# A nanobody against NADH pyrophosphatase, swap by swap

The target, NADH pyrophosphatase: MKFCSECGAGLSKKIPPGDNLPRFVCETCQAIHYQNPKIVAGCIPEWEDKILLCRRAIEPRTGHWTFPAGFMEIGESTEQAAIRETFEEAHADVEITSLYAVLSLPRISQVHMVFRGSMLRPEFKAGTESLEVQLFALKDIPWDDLAFPVIHEALERYVADVARGTFSMHLGSVFPRMKS

The starting nanobody, numbered sequentially rather than by an antibody scheme: DVQLVESGGGLVQAGGSLRLSCAASGFSFDDHVMYWGRQAPGKGREWVSGIIGSGRYKAYASSVKGRFTISRDNAKNTLYLQMNNLKPEDTALYYCAKLKPGTLSRSTDDNLLYWGQGTQVTVSS

Every complex described here was modeled, and every binding outcome is a prediction rather than a measurement.

## CDR2 and CDR3

The first variant was G53Y, at a CDR2 glycine that grazed the target's Lys139. Predicted affinity was lower, and the starting design remained the current lead. The variant could not be placed reliably on the target, perhaps because tyrosine was too bulky here.

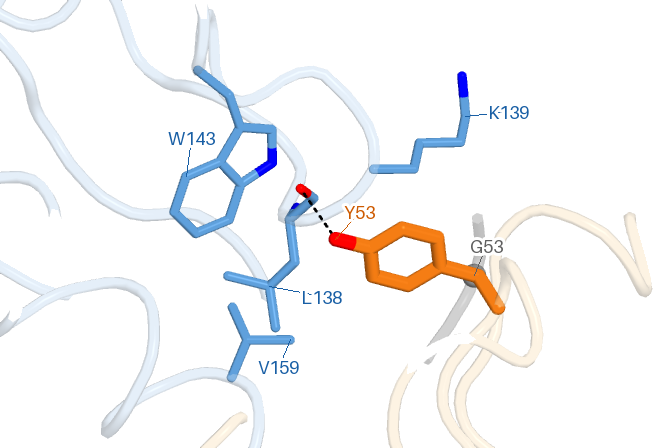
G53Y, with the old residue in gray, the new one in orange and the target's Leu138, Lys139, Trp143 and Val159 in blue. In every panel, a dashed line is a polar contact in that particular model; a bond that most other predictions lack is treated as absent in the text.

S105D replaced a CDR3 serine that brushed the target's Arg116. The swap was predicted to be harmless but no help, and was not kept. Aspartate formed a salt bridge with Arg116, and both it and the binder's Leu104 met the target's Phe167. The cost of stripping water from the charges may have canceled the gain.

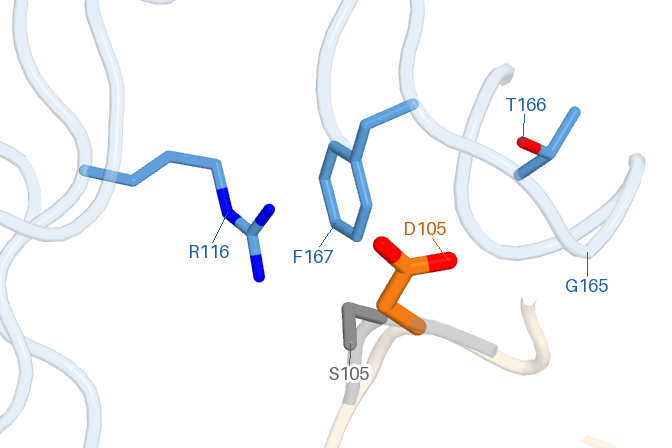
S105D beside the target's Arg116, Gly165, Thr166 and Phe167.

A59K+G102K introduced two lysines. CDR2's Ala59 had rested against the target's Ala163 and Arg164, while CDR3's Gly102 had skimmed its Glu48. The variant came out far behind in the prediction, with no dependable binding position. Lys59 may have been crowded or repelled by Arg164, but neither swap was tested alone.

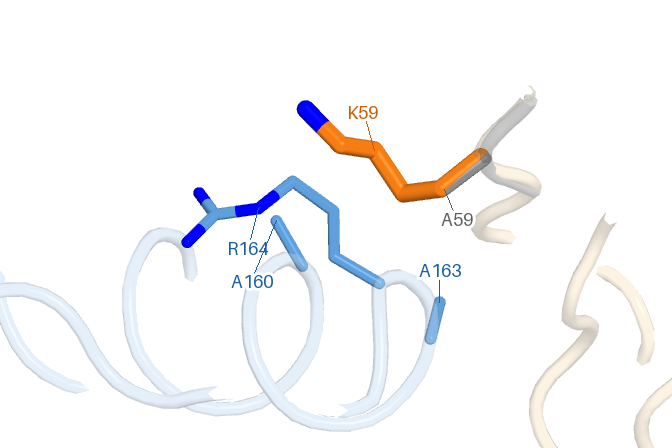
A59K laid onto the earlier pose, near the target's Ala160, Ala163 and Arg164.

S105G removed the serine side chain near the target's Arg116. Predicted affinity was higher, and this became the current lead. The backbone of Gly105 hydrogen-bonded to Arg116, the binder's Thr108 bonded to the target's Gly165 backbone, and Leu104 of the binder traded the target's Glu46 for Val162. Glycine allows backbone angles that other residues resist, which probably helped CDR3 settle.

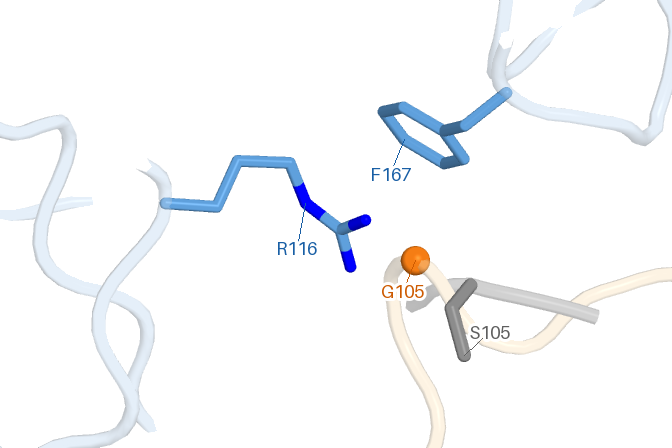
S105G with the target's Arg116 and Phe167.

G105A+L113A changed two CDR3 residues: the glycine bonded to the target's Arg116 and a leucine with no lasting target contact. The pair was predicted to be harmful and was dropped. Ala105 touched the target's Phe167 and Ala113 stayed out of contact, while the Arg116 bond and the one made by the binder's Thr108 disappeared. Lost flexibility at 105 would fit, although L113A may have contributed.

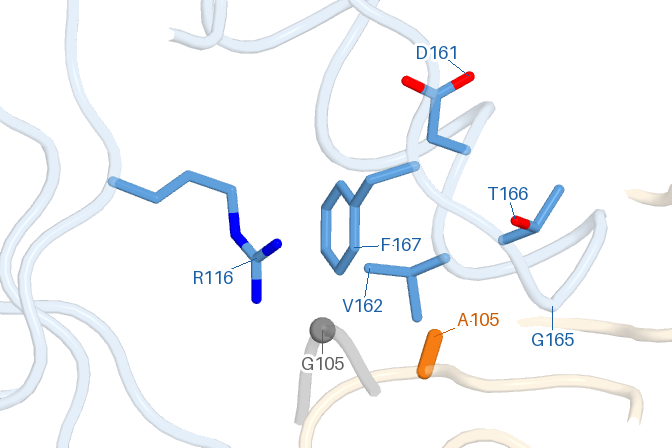
G105A among the target's Arg116, Val162, Gly165 and Phe167.

## CDR1 and CDR2 along the target's helices

In H32A+Y57F, both old residues made hydrogen bonds: CDR1's His32 to the target's Asp49, and CDR2's Tyr57 to its Glu156. The tyrosine also lay against the target's Trp143 and Val159. This variant came out ahead in the prediction and became the current lead.

Ala32 had no steady partner, while Phe57 kept the ring's contacts and added the target's Ala160. CDR3 also adjusted: Gly105 released the target's Arg116, and Ser107 replaced Thr108 in bonding to the target's Gly165. Phenylalanine plausibly suited its largely nonpolar patch, but the gain cannot be assigned to either swap.

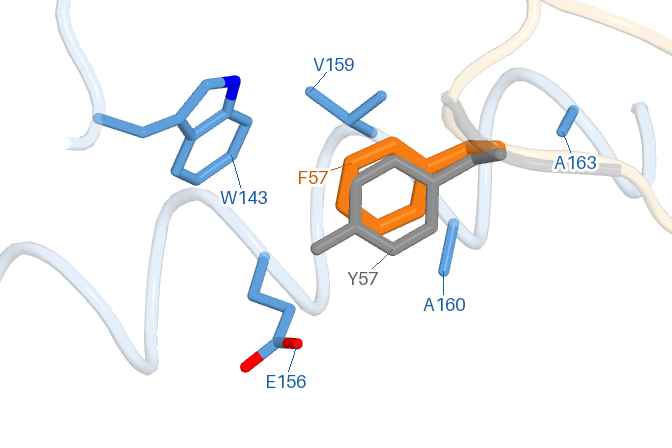
Y57F against the target's Trp143, Glu156, Val159 and Ala160.

G50F put a ring on a CDR2 glycine that only just reached the target's Ala163. Predicted affinity was far lower, and the swap was discarded. No convincing complex emerged, which suggests too little room beside the helix.

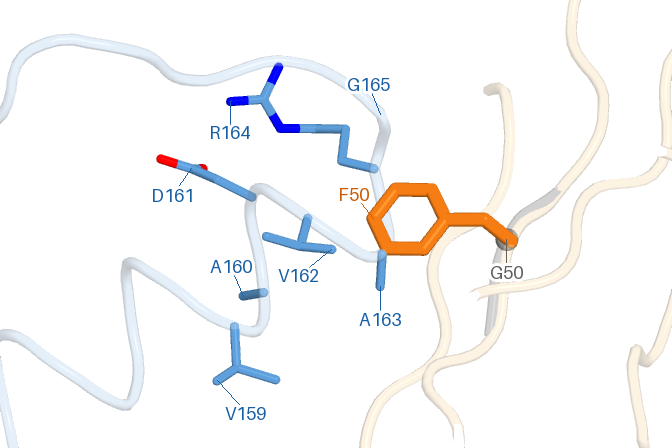
G50F laid onto the earlier pose, beside target residues Val159 through Gly165.

D31W replaced a CDR1 aspartate that touched the target's Ala137 and formed a salt bridge with its Lys139, close to the like-charged Asp140. The variant fell far behind the current lead in the prediction. Its placement was uncertain, so the lost charge pair and the added bulk are only possible explanations.

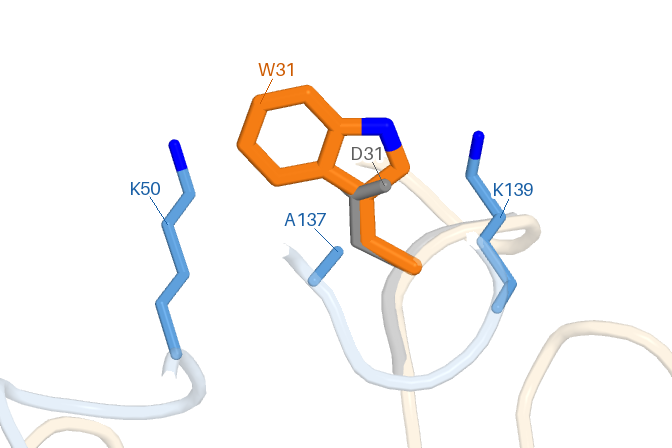
D31W near the target's Lys50, Ala137 and Lys139.

## Around the target's Gly165 and Lys139

G105S restored serine where the binder's glycine now lightly touched the target's Gly165, Thr166 and Phe167. Predicted affinity was lower, so glycine stayed. Ser105 made only glancing contact with the target's Glu46, Thr97 and Arg116, and the binder's Ser107 lost its backbone bond to Gly165. The side chain seems to have redirected the loop.

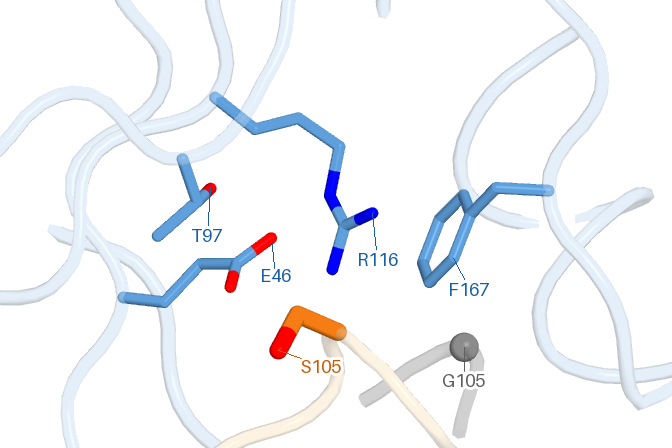
G105S near the target's Glu46, Thr97, Arg116 and Phe167, with the old binder laid onto the new pose.

D30E lengthened a CDR1 acid that leaned on the target's Lys139. Predicted affinity was essentially unchanged, and the current lead stood. Glu30 made the same contact, suggesting that either length served.

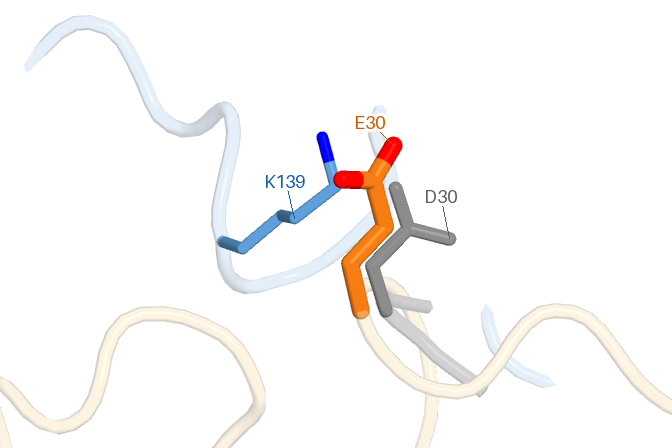
D30E next to the target's Lys139.

Y35R replaced a CDR1 tyrosine that hydrogen-bonded to the backbone of the target's Val162 and sat against its Gly165. The swap was predicted to be very harmful and was rejected. Arginine scarcely reached either residue, and the binder's Ser107 lost its backbone bond to Gly165. A flexible, charged chain apparently could not stand in for a rigid ring with a well-placed hydroxyl.

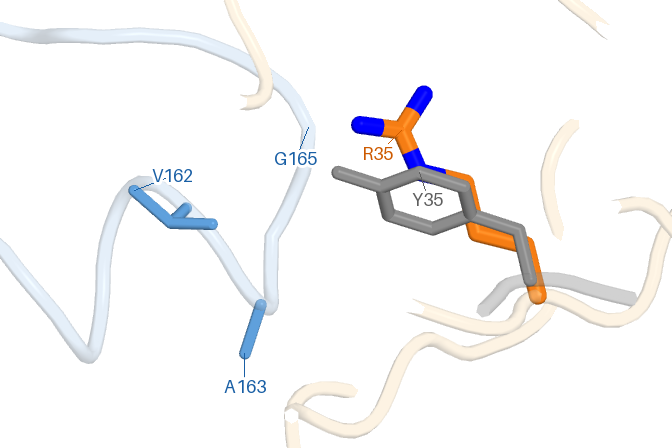
Y35R facing the target's Val162, Ala163 and Gly165.

S107A trimmed a CDR3 serine that bonded to the target's Gly165 backbone through both its own backbone and its hydroxyl. This swap was predicted to be helpful and joined the current lead. Ala107 stayed against Gly165 and kept the backbone bond. The contacts do not explain the gain, though a partly buried hydroxyl can cost more than its bond returns.

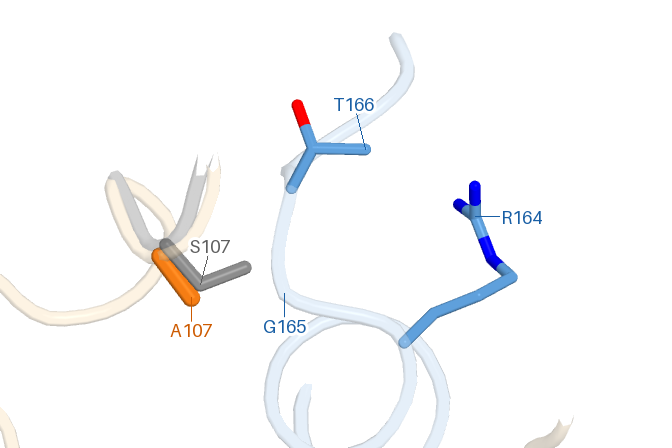
S107A beside the target's Arg164, Gly165 and Thr166.

## The middle of CDR3 and CDR2

G105S was then tried with Ala107 present, again replacing a glycine that skimmed the target's Gly165 through Phe167. Predicted affinity was far lower than the current lead's. Serine again grazed the target's Glu46, Thr97 and Arg116, while the binder's Leu104 gained contacts with the target's Glu46 and Val162 and a backbone bond to Arg116. Those gains leave the drop unexplained, but loop strain is possible.

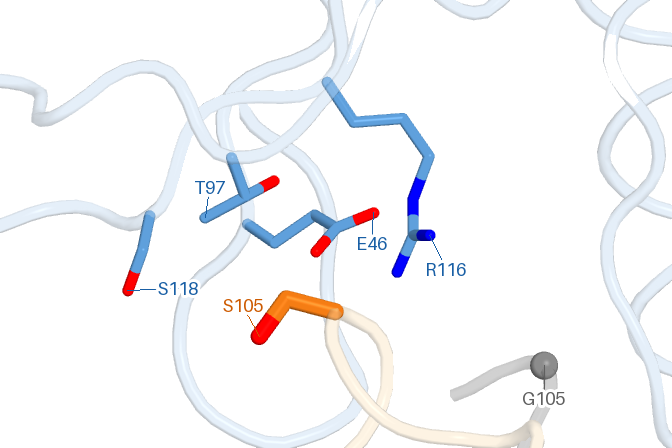
G105S near the target's Glu46, Thr97, Arg116 and Ser118, with the old binder laid onto the new pose.

G105Q placed a longer polar side chain at the same lightly contacting position. It came out far behind in the prediction and was set aside. Gln105 only brushed the target's Arg116 and Phe167, while the binder's Leu104 reached the target's Val162. Glutamine probably cost backbone freedom and offered little in exchange.

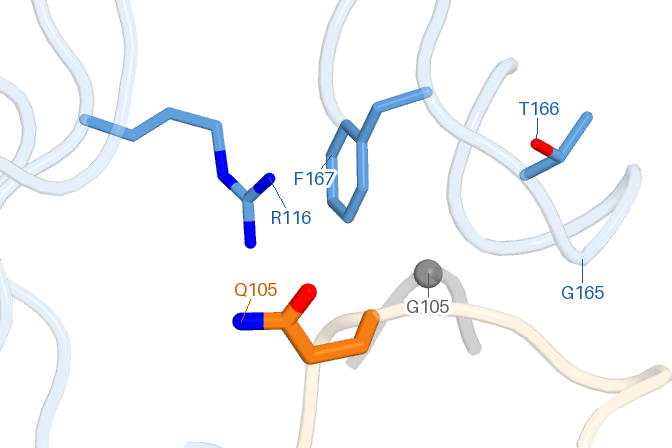
G105Q with the target's Arg116, Gly165, Thr166 and Phe167.

G105F exchanged that glycine, beside the target's Gly165 loop, for an aromatic residue. Predicted affinity was lower, and glycine was retained. Phe105 made broad contact with the target, including Glu46, Asp49, Ile51, Leu138, Tyr158 and Phe167, and CDR3 gained backbone bonds to the target's Asp49 and Arg116. However, CDR1's Asp30 and Asp31 lost contact with the target's Lys139 and Ala137, respectively. Fitting the ring may have come at CDR1's expense.

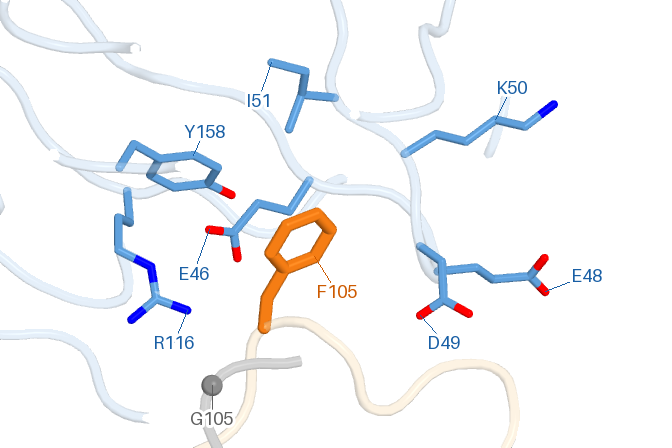
G105F among the target's Glu46, Asp49, Ile51, Arg116 and Tyr158, with the old binder laid onto the new pose.

R56P+L104S changed CDR2's Arg56, which lay on the target's Trp143, and CDR3's Leu104, which touched the target's Asp49 and Phe167. The pair was predicted to be harmful and was not adopted. Pro56 had no steady contact, and Ser104 merely skimmed the target's Glu46, Glu48 and Ser118. The nanobody shifted, its Asp30 and Ser54 leaving the target's Lys139 as its Ile52 moved in. Lost packing at either swapped position could have been responsible.

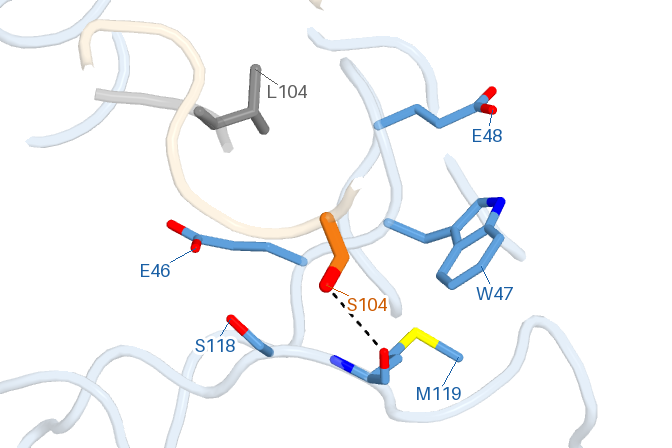
L104S near the target's Glu46, Glu48 and Ser118, with the old binder laid onto the new pose.

## The whole interface

The best design carried H32A+Y57F+S105G+S107A, with a confidently modeled interface and far higher predicted affinity than the start.

Its sequence: DVQLVESGGGLVQAGGSLRLSCAASGFSFDDAVMYWGRQAPGKGREWVSGIIGSGRFKAYASSVKGRFTISRDNAKNTLYLQMNNLKPEDTALYYCAKLKPGTLGRATDDNLLYWGQGTQVTVSS

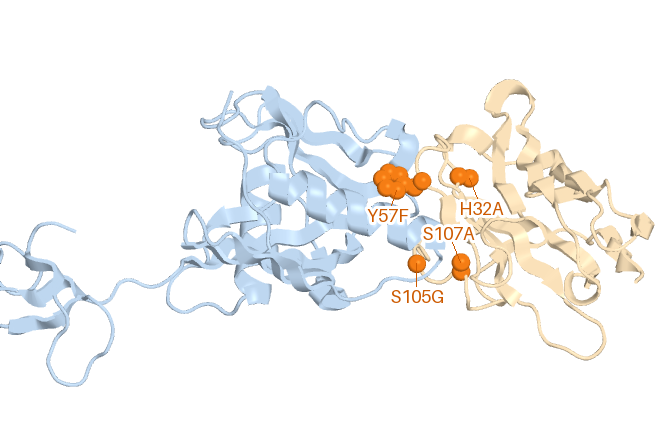
The final complex, with the target in pale blue, the binder in pale orange and side chains that differ from the start as orange spheres.

The predictions favor a close, mostly nonpolar fit along the target's helix from Glu156 to Arg164, supplied by the binder's Val33, Trp47, Ile52, Phe57 and Ala59, although the first three were never varied. At the helix's end, they favor the binder's Tyr35 and a small Ala107, both hydrogen-bonded to the target's backbone. They also favor an acid at binder position 31 facing the target's Lys139, and glycine at binder position 105. More tentatively, binder positions 56 and 104 call for side chains long enough to reach the target's Trp143 and Phe167, while position 30 accepts either acid and 32 can be small.

The predictions argue against aromatic rings at binder positions 31, 50 and 53, arginine at 35, paired lysines at 59 and 102, and every replacement tried for Gly105. In these models, an extra salt bridge or a larger contact patch was not enough to raise predicted affinity.